Mutating a minibinder against a Gillisia protein

The target was a putative signal transducing protein from Gillisia, or possibly one domain of it.

Target sequence: MNFITVFSTPNSFQIAIIRNLFDMEGIAYRIFDDVMNSAAGIAGLGNHGVRVQVSEDDYIKARYIIDKAEF

Starting binder sequence: DSPRYAFLAVESPKGVSVALLRRREAPRLRPEELRRLLEERAREILREEFGEDPEDAKVVEFGPVRSPKEAVRRAERAVEELQ

Co-folded model of the target and the binder:
């Protein structure tokens, strides 16, 4: 089961809404923030965000939902 | 032309949460029942994400919205106004 990143954003409200949208559609997802356990946190700071991942099988549907949200 | 969604946002010291509901999925809920449902969901999300006790969270916005994008914008504005 391969989870790949479908979206990333520093906006916690967008993350919360995506959780709701994916729950409505039954899409399994994982949320990763950019908090690092060492100097690697510097790389996370450069991306300004939390990553949302879905399975490869759900990617196209998840991408469509995100595109329709028009963040 | 009526709003397609209702949403509610809560804020706590550790983060924010938003719950969203399609109005057609709960067409007969009174506003107060709708608010309770959304608040419970938003607090549950906070607990799942941050380990936050739901009692520490405050509702900062509740109402109808036309789209997920509008919900984000209104939640952002509501939090800014509390600061």
């Amino acid at each position: 089961m391969n989870f790949i990143t479908v979206f990333s954003t520093p906006n916690s409200f967008q993350i919360a809404i995506i959780r709701n949208l994916f729950d409505m559609e039954g899409i399994a997802y994982r949320i990763f923030d950019d908090v690092m356990n060492s100097a690697a946190g510097i790389a996370g700071l450069g991306n300004h965000g939390v990553r949302v991942q879905v399975s490869e099988d759900d990617y196209i549907k998840a991408r469509y939902i995100i595109d329709k949200a028009e963040f | 032309d009526s709003p397609r969604y209702a949403f509610l946002a809560v804020e706590s010291p550790k983060g924010v949460s938003v719950a969203l509901l399609r109005r057609r999925e709960a067409p007969r809920l009174r506003p107060e029942e709708l608010r309770r449902l959304l608040e419970e969901r938003a607090r549950e999300i906070l607990r799942e994400e941050f380990g936050e006790d739901p009692e520490d969270a405050k509702v900062v916005e509740f109402g109808p919205v036309r789209s997920p994008k509008e919900a984000v914008r209104r939640a952002e504005r509501a939090v800014e106004e509390l600061q």

All structures and binding effects described here were predicted by computation, and none was measured.

Following the binder mutations V10L, V16R and E25D, the complex showed essentially unchanged predicted binding. Position 16, on strand 2, lay against target F13 as either valine or arginine, perhaps because arginine's aliphatic stem can replace a small hydrophobic group. Positions 10, on strand 1, and 25, in a loop, made no lasting contact before or after. The starting design remained the baseline.

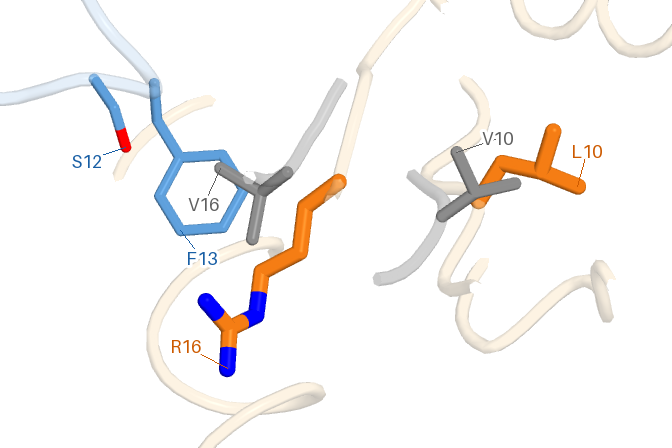
Binder V16R and V10L near target S12 and F13, with old side chains gray, new ones orange and target residues blue. Dashes in these pictures mark polar contacts in a single prediction; a bond that most other predictions lack is treated as absent in the text.

With E48P, P68R and E76G, the binder ranked far below the baseline in predicted binding. On helix 1, E48 had formed a salt bridge with target R19. On helix 2, P68 had rested against target L21 and A69, while E76 had touched target F13 and hydrogen-bonded to N11. The mutant could not be placed reliably, possibly because proline and glycine both tend to destabilize helices.

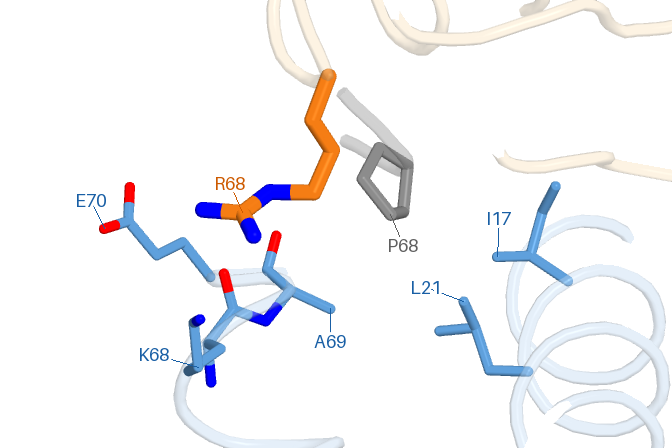
Binder P68R, overlaid on the baseline pose, with target I17, L21, K68, A69 and E70.

The sequence containing A19Q, K69M and E76H was predicted to bind more loosely. Binder A19, on strand 2, had only grazed target N20, whereas on helix 2, K69 had leaned on target E70 and E76 had engaged target N11 and F13. The mutant's binding geometry was too uncertain to explain the loss.

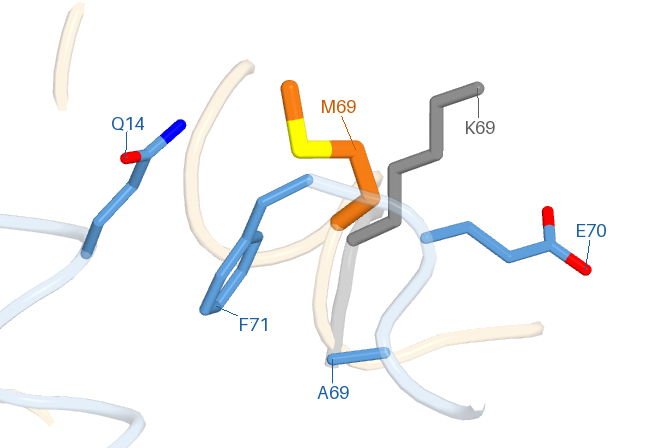
Binder K69M with target Q14, A69, E70 and F71.

The expected effect of V18T, L20W and V72A on affinity was strongly detrimental. On strand 2, V18 had covered target A16 and I17, and L20 had covered target I17, N20, L21 and M24. Both had hydrogen-bonded through their backbones to target N20. V72, on helix 2, had met target F13, Q14, I17 and F71. No dependable complex emerged, but added polarity, extra bulk or a cavity could each have disturbed this largely hydrophobic fit.

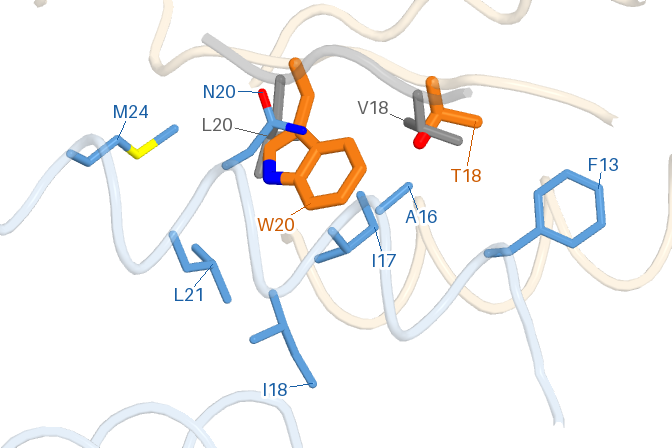
Binder L20W and V18T, overlaid on the baseline pose, with target residues including A16, I17, N20, L21 and M24.

Introduced into this binder, R22L, R41K and K69L were a large setback for predicted binding. R22, on strand 2, had lain against target M24 and paired with E25, while R41, on helix 1, had paired with target D23. K69 had contacted target E70. Removing two positive charges and shortening a third side chain may have suited these acidic partners poorly, although the new contacts could not be established.

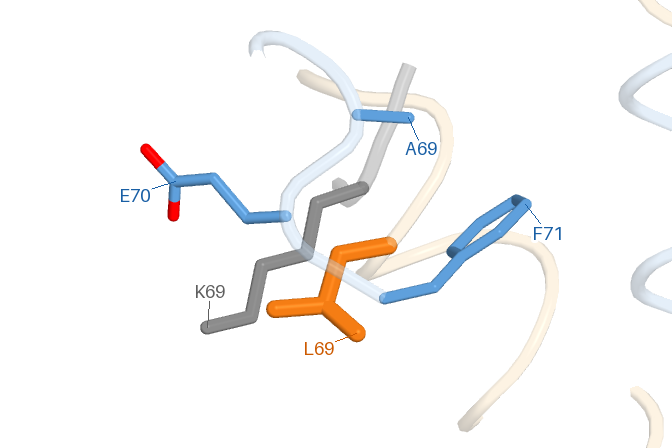
Binder K69L with target A69, E70 and F71.

Following A19V, A75L and E76K, the complex showed impaired binding in the prediction. A19 had been peripheral, but A75 and E76, on helix 2, had both bordered target F13. Leucine may have crowded that ring, and lysine may have disrupted the hydrogen bond to target N11. Without a trustworthy arrangement for the mutant, both ideas remained conjecture.

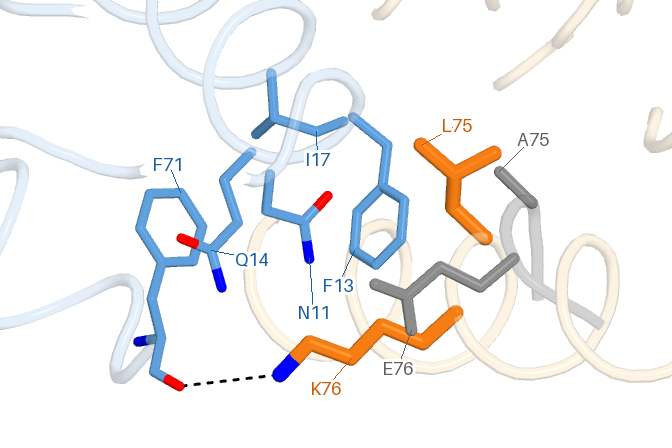
Binder E76K and A75L with target N11, F13, Q14, I17 and F71.

With V16G, V18A and A19G, the design was expected to rank far below the baseline as a binder. All three mutations trimmed strand 2 where it had run past target F13, A16, I17 and N20, and the mutant had no clear placement. Glycine favors β structure poorly, so two glycines may have loosened the strand that presented backbone hydrogen bonds to the target.

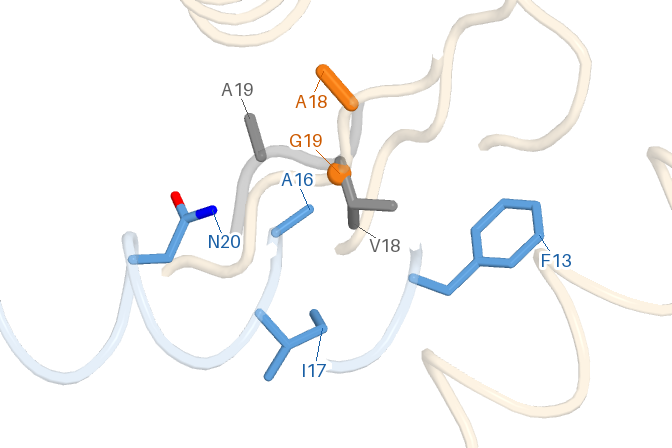
Binder V18A and A19G, overlaid on the baseline pose, with target F13, A16, I17 and N20.

The sequence containing V18A, L37R and E49M was predicted to bind far more tightly and became the baseline. On helix 1, position 49 exchanged a salt bridge with target R19 for methionine packing against target S12, I15 and A16. Binder A18 kept target I17 and the backbone bond to N20 but released A16, which binder I45 now reached. Binder A9 also gained target F13, while position 37, on helix 1, stayed out of steady contact. A smaller strand residue and a flexible nonpolar one may together have allowed closer seating, though no single mutation could be credited.

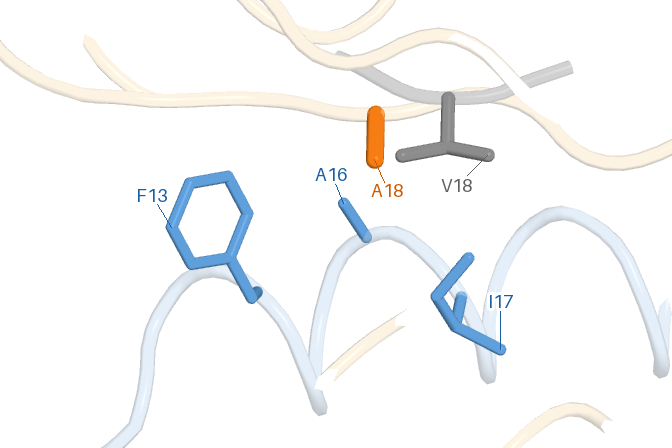
Binder V18A with target F13, A16 and I17.

The computed effect of D1S, A6V and E11L on affinity was beneficial, and all three were carried into the baseline. Position 1 lay in a loop and positions 6 and 11 on strand 1, none with a persistent target contact before or after. The contacts therefore did not explain the gain, although valine and leucine might have stabilized the strand.

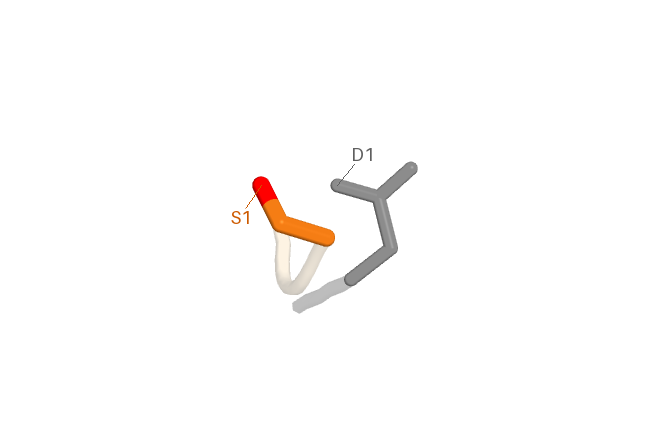
Binder D1S, with no target residue near enough to draw.

Introduced into this new baseline, V10W, V16H and V72L were a setback for modelled binding. Position 10 still only brushed target F13, H16 kept F13 but lost target S12, and L72 retained valine's partners. Elsewhere, binder A18 and L20 lost their packing against target I17, and binder M49 lost target S12. The larger side chains may have propped the surfaces apart.

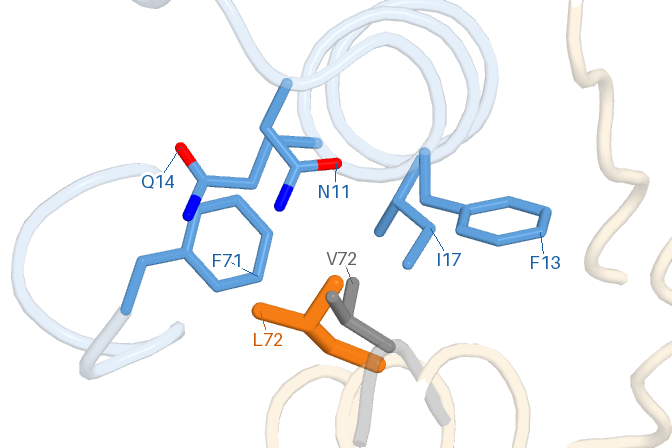
Binder V72L with target N11, F13, Q14, I17 and F71.

Following A19G, L21I and E48D, the complex showed about the same predicted binding, and the baseline was kept. Positions 19 and 21, on strand 2, continued merely to skim target N20 and M24, respectively. The shorter aspartate preserved the salt bridge to target R19, suggesting some latitude in the acid's length. Binder M49 lost target S12 without evident cost.

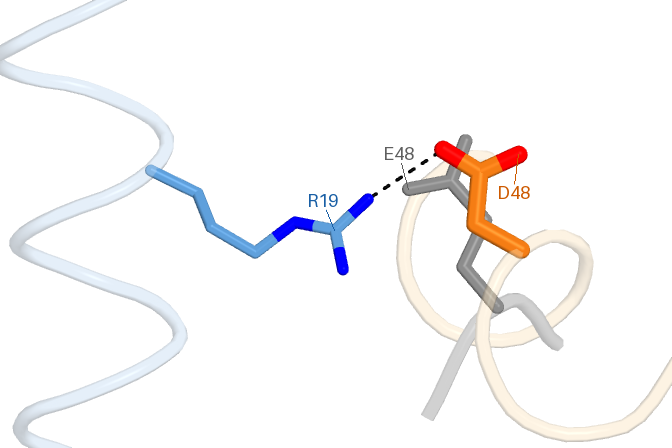
Binder E48D with target R19.

With F7I, A19G and L21I, the binder ranked alongside the baseline in predicted affinity and did not replace it. I7, on strand 1, acquired a glancing contact with target I17, while positions 19 and 21 remained marginal. Binder A18 lost target I17, binder P68 lost target F71, and binder R41 approached the like-charged target R19, with little apparent net effect.

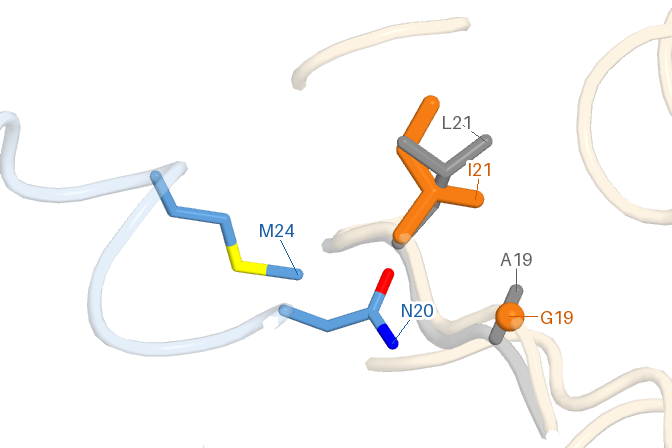
Binder A19G and L21I with target N20 and M24.

The sequence containing E48Q, P68V and V79E bound more loosely in the prediction. Q48 reduced the salt bridge with target R19 to a hydrogen bond. V68 traded target L21 for I17 and added a backbone hydrogen bond with target A69. On helix 2, E79 scarcely reached target F13, which valine had packed against. Binder A9 also lost F13, and binder L20 and R22 lost target M24. New contacts, including binder L11 with target F13, apparently did not compensate, and a carboxylate may have been a poor neighbor for the ring.

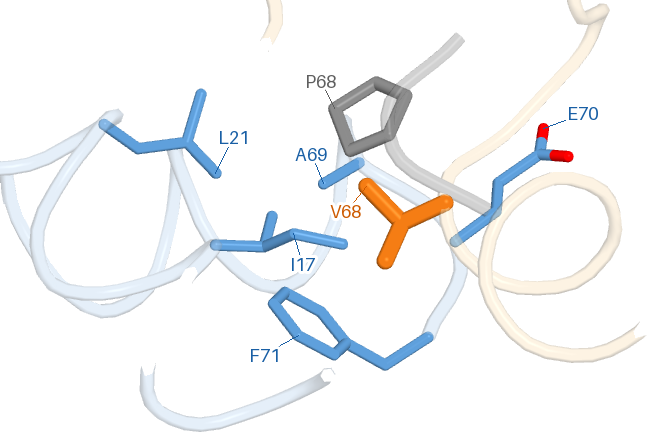
Binder P68V with target I17, L21, A69, E70 and F71.

No appreciable effect on affinity was expected from R22P, E48D and E76D, so the baseline stood. P22 retained target M24 but gave up the salt bridge to E25. D48 still paired with target R19, and D76 kept the hydrogen bond to target N11 while leaving F13. Binder L20 lost target M24, and binder V72 lost target I17. The bridge from position 22 thus seemed dispensable in this setting.

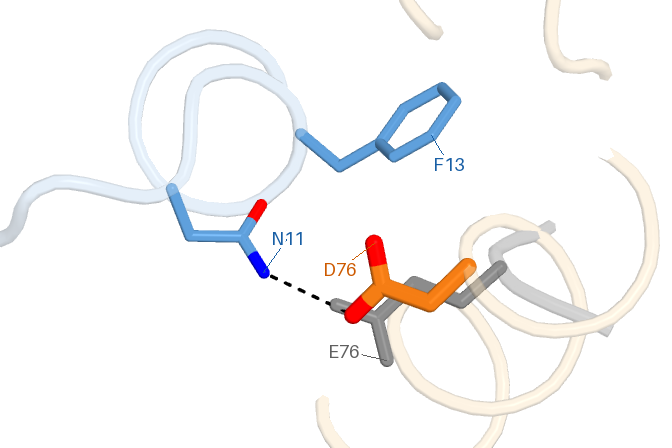
Binder E76D with target N11 and F13.

Introduced together, L20E, E25K and R41L were a severe setback for predicted binding. Binder L20 had nestled among target I17, L21 and M24, where burying a carboxylate would probably be costly. Leucine at 41 could not sustain the salt bridge to target D23, and binder E25 had hardly contacted target M24. The mutant's orientation was unresolved, so this reading rested on the old contacts.

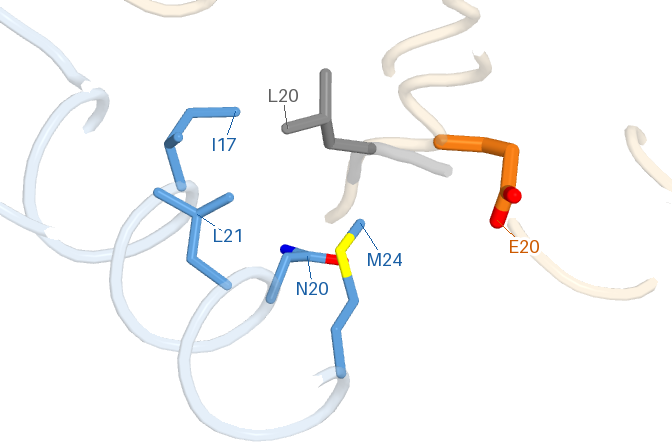
Binder L20E, overlaid on the baseline pose, with target I17, N20, L21 and M24.

Following A18V, M49E and V72A, the modelled complex showed greatly impaired binding. The first two mutations restored starting residues: V18 regained target A16, and E49 returned to target R19, abandoning S12, I15 and A16. A72 kept only target F13, losing Q14, I17 and F71. Binder A9, L20 and I45 lost target F13, I17 and A16, respectively. This fitted a benefit from pairing A18 with M49, but the truncation at 72 could also have caused the decline.

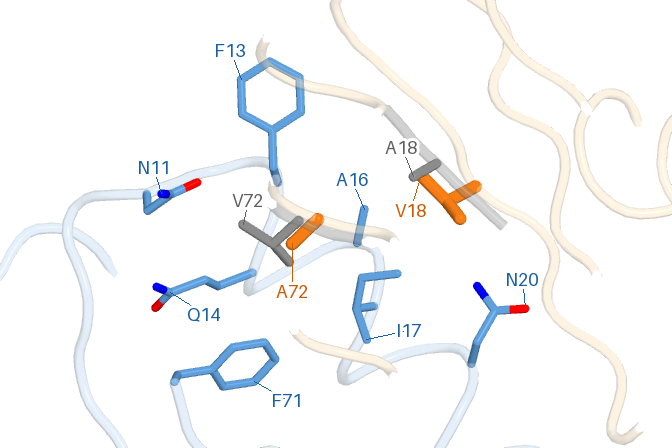
Binder V72A and A18V with target residues including F13, Q14, A16, I17 and F71.

With R22K, K69M and A75V, the binder ranked far below the baseline in computed binding. Each position kept its target partners: M24 and E25 for K22, E70 for M69, and F13 for V75. The losses came elsewhere, as binder A9, A18 and I45 parted from target F13, I17 and R19, respectively. Extra bulk at 75 or the missing charge at 69 may have shifted the fit, but the local contacts did not explain so large a drop.

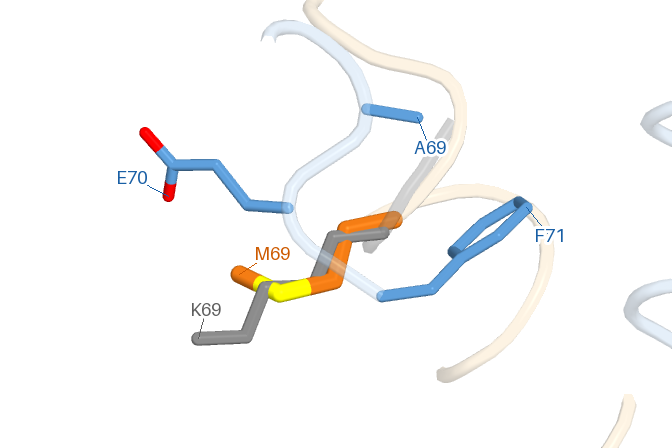
Binder K69M with target A69, E70 and F71.

The best design overall carried D1S, A6V, E11L, V18A, L37R and E49M. It was predicted to bind far better than the start, through a confidently modelled interface.

Final binder sequence: SSPRYVFLAVLSPKGVSAALLRRREAPRLRPEELRRRLEERAREILREMFGEDPEDAKVVEFGPVRSPKEAVRRAERAVEELQ

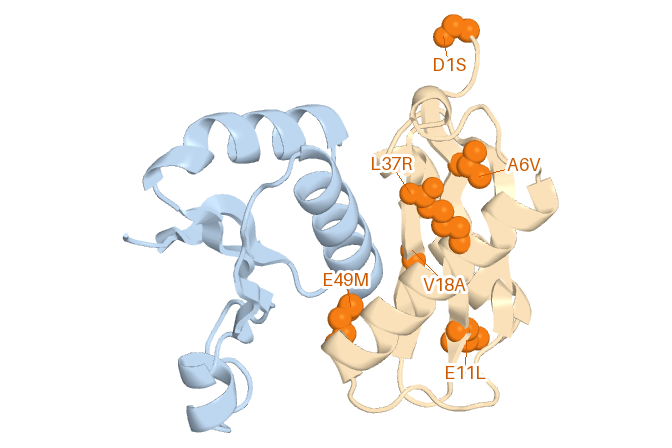
The final complex, with the target pale blue, the binder pale orange and side chains that differ from the start as orange spheres.

The predictions favored close, mostly nonpolar packing along the target helix bearing F13, A16, I17, L21 and M24. On binder strand 2, this meant a small residue at 18 and leucine at 20, both hydrogen-bonded through the backbone to target N20. On helix 1, it meant hydrophobic I45 and M49 over target A16. Compact binder residues A9, V16, V72, A75 and V79 surrounded target F13, while binder P68 met target L21, A69 and F71. The favored polar contacts were arginine at 41 for target D23, and acids of either length at 48 for target R19 and at 76 for target N11.

The predictions disfavored combinations that put charge or great bulk at binder position 20, resized V72, enlarged A75, charged position 79, replaced P68 or K69, or placed several glycines in strand 2. Because every mutant carried several mutations, these preferences for individual positions remained inferences.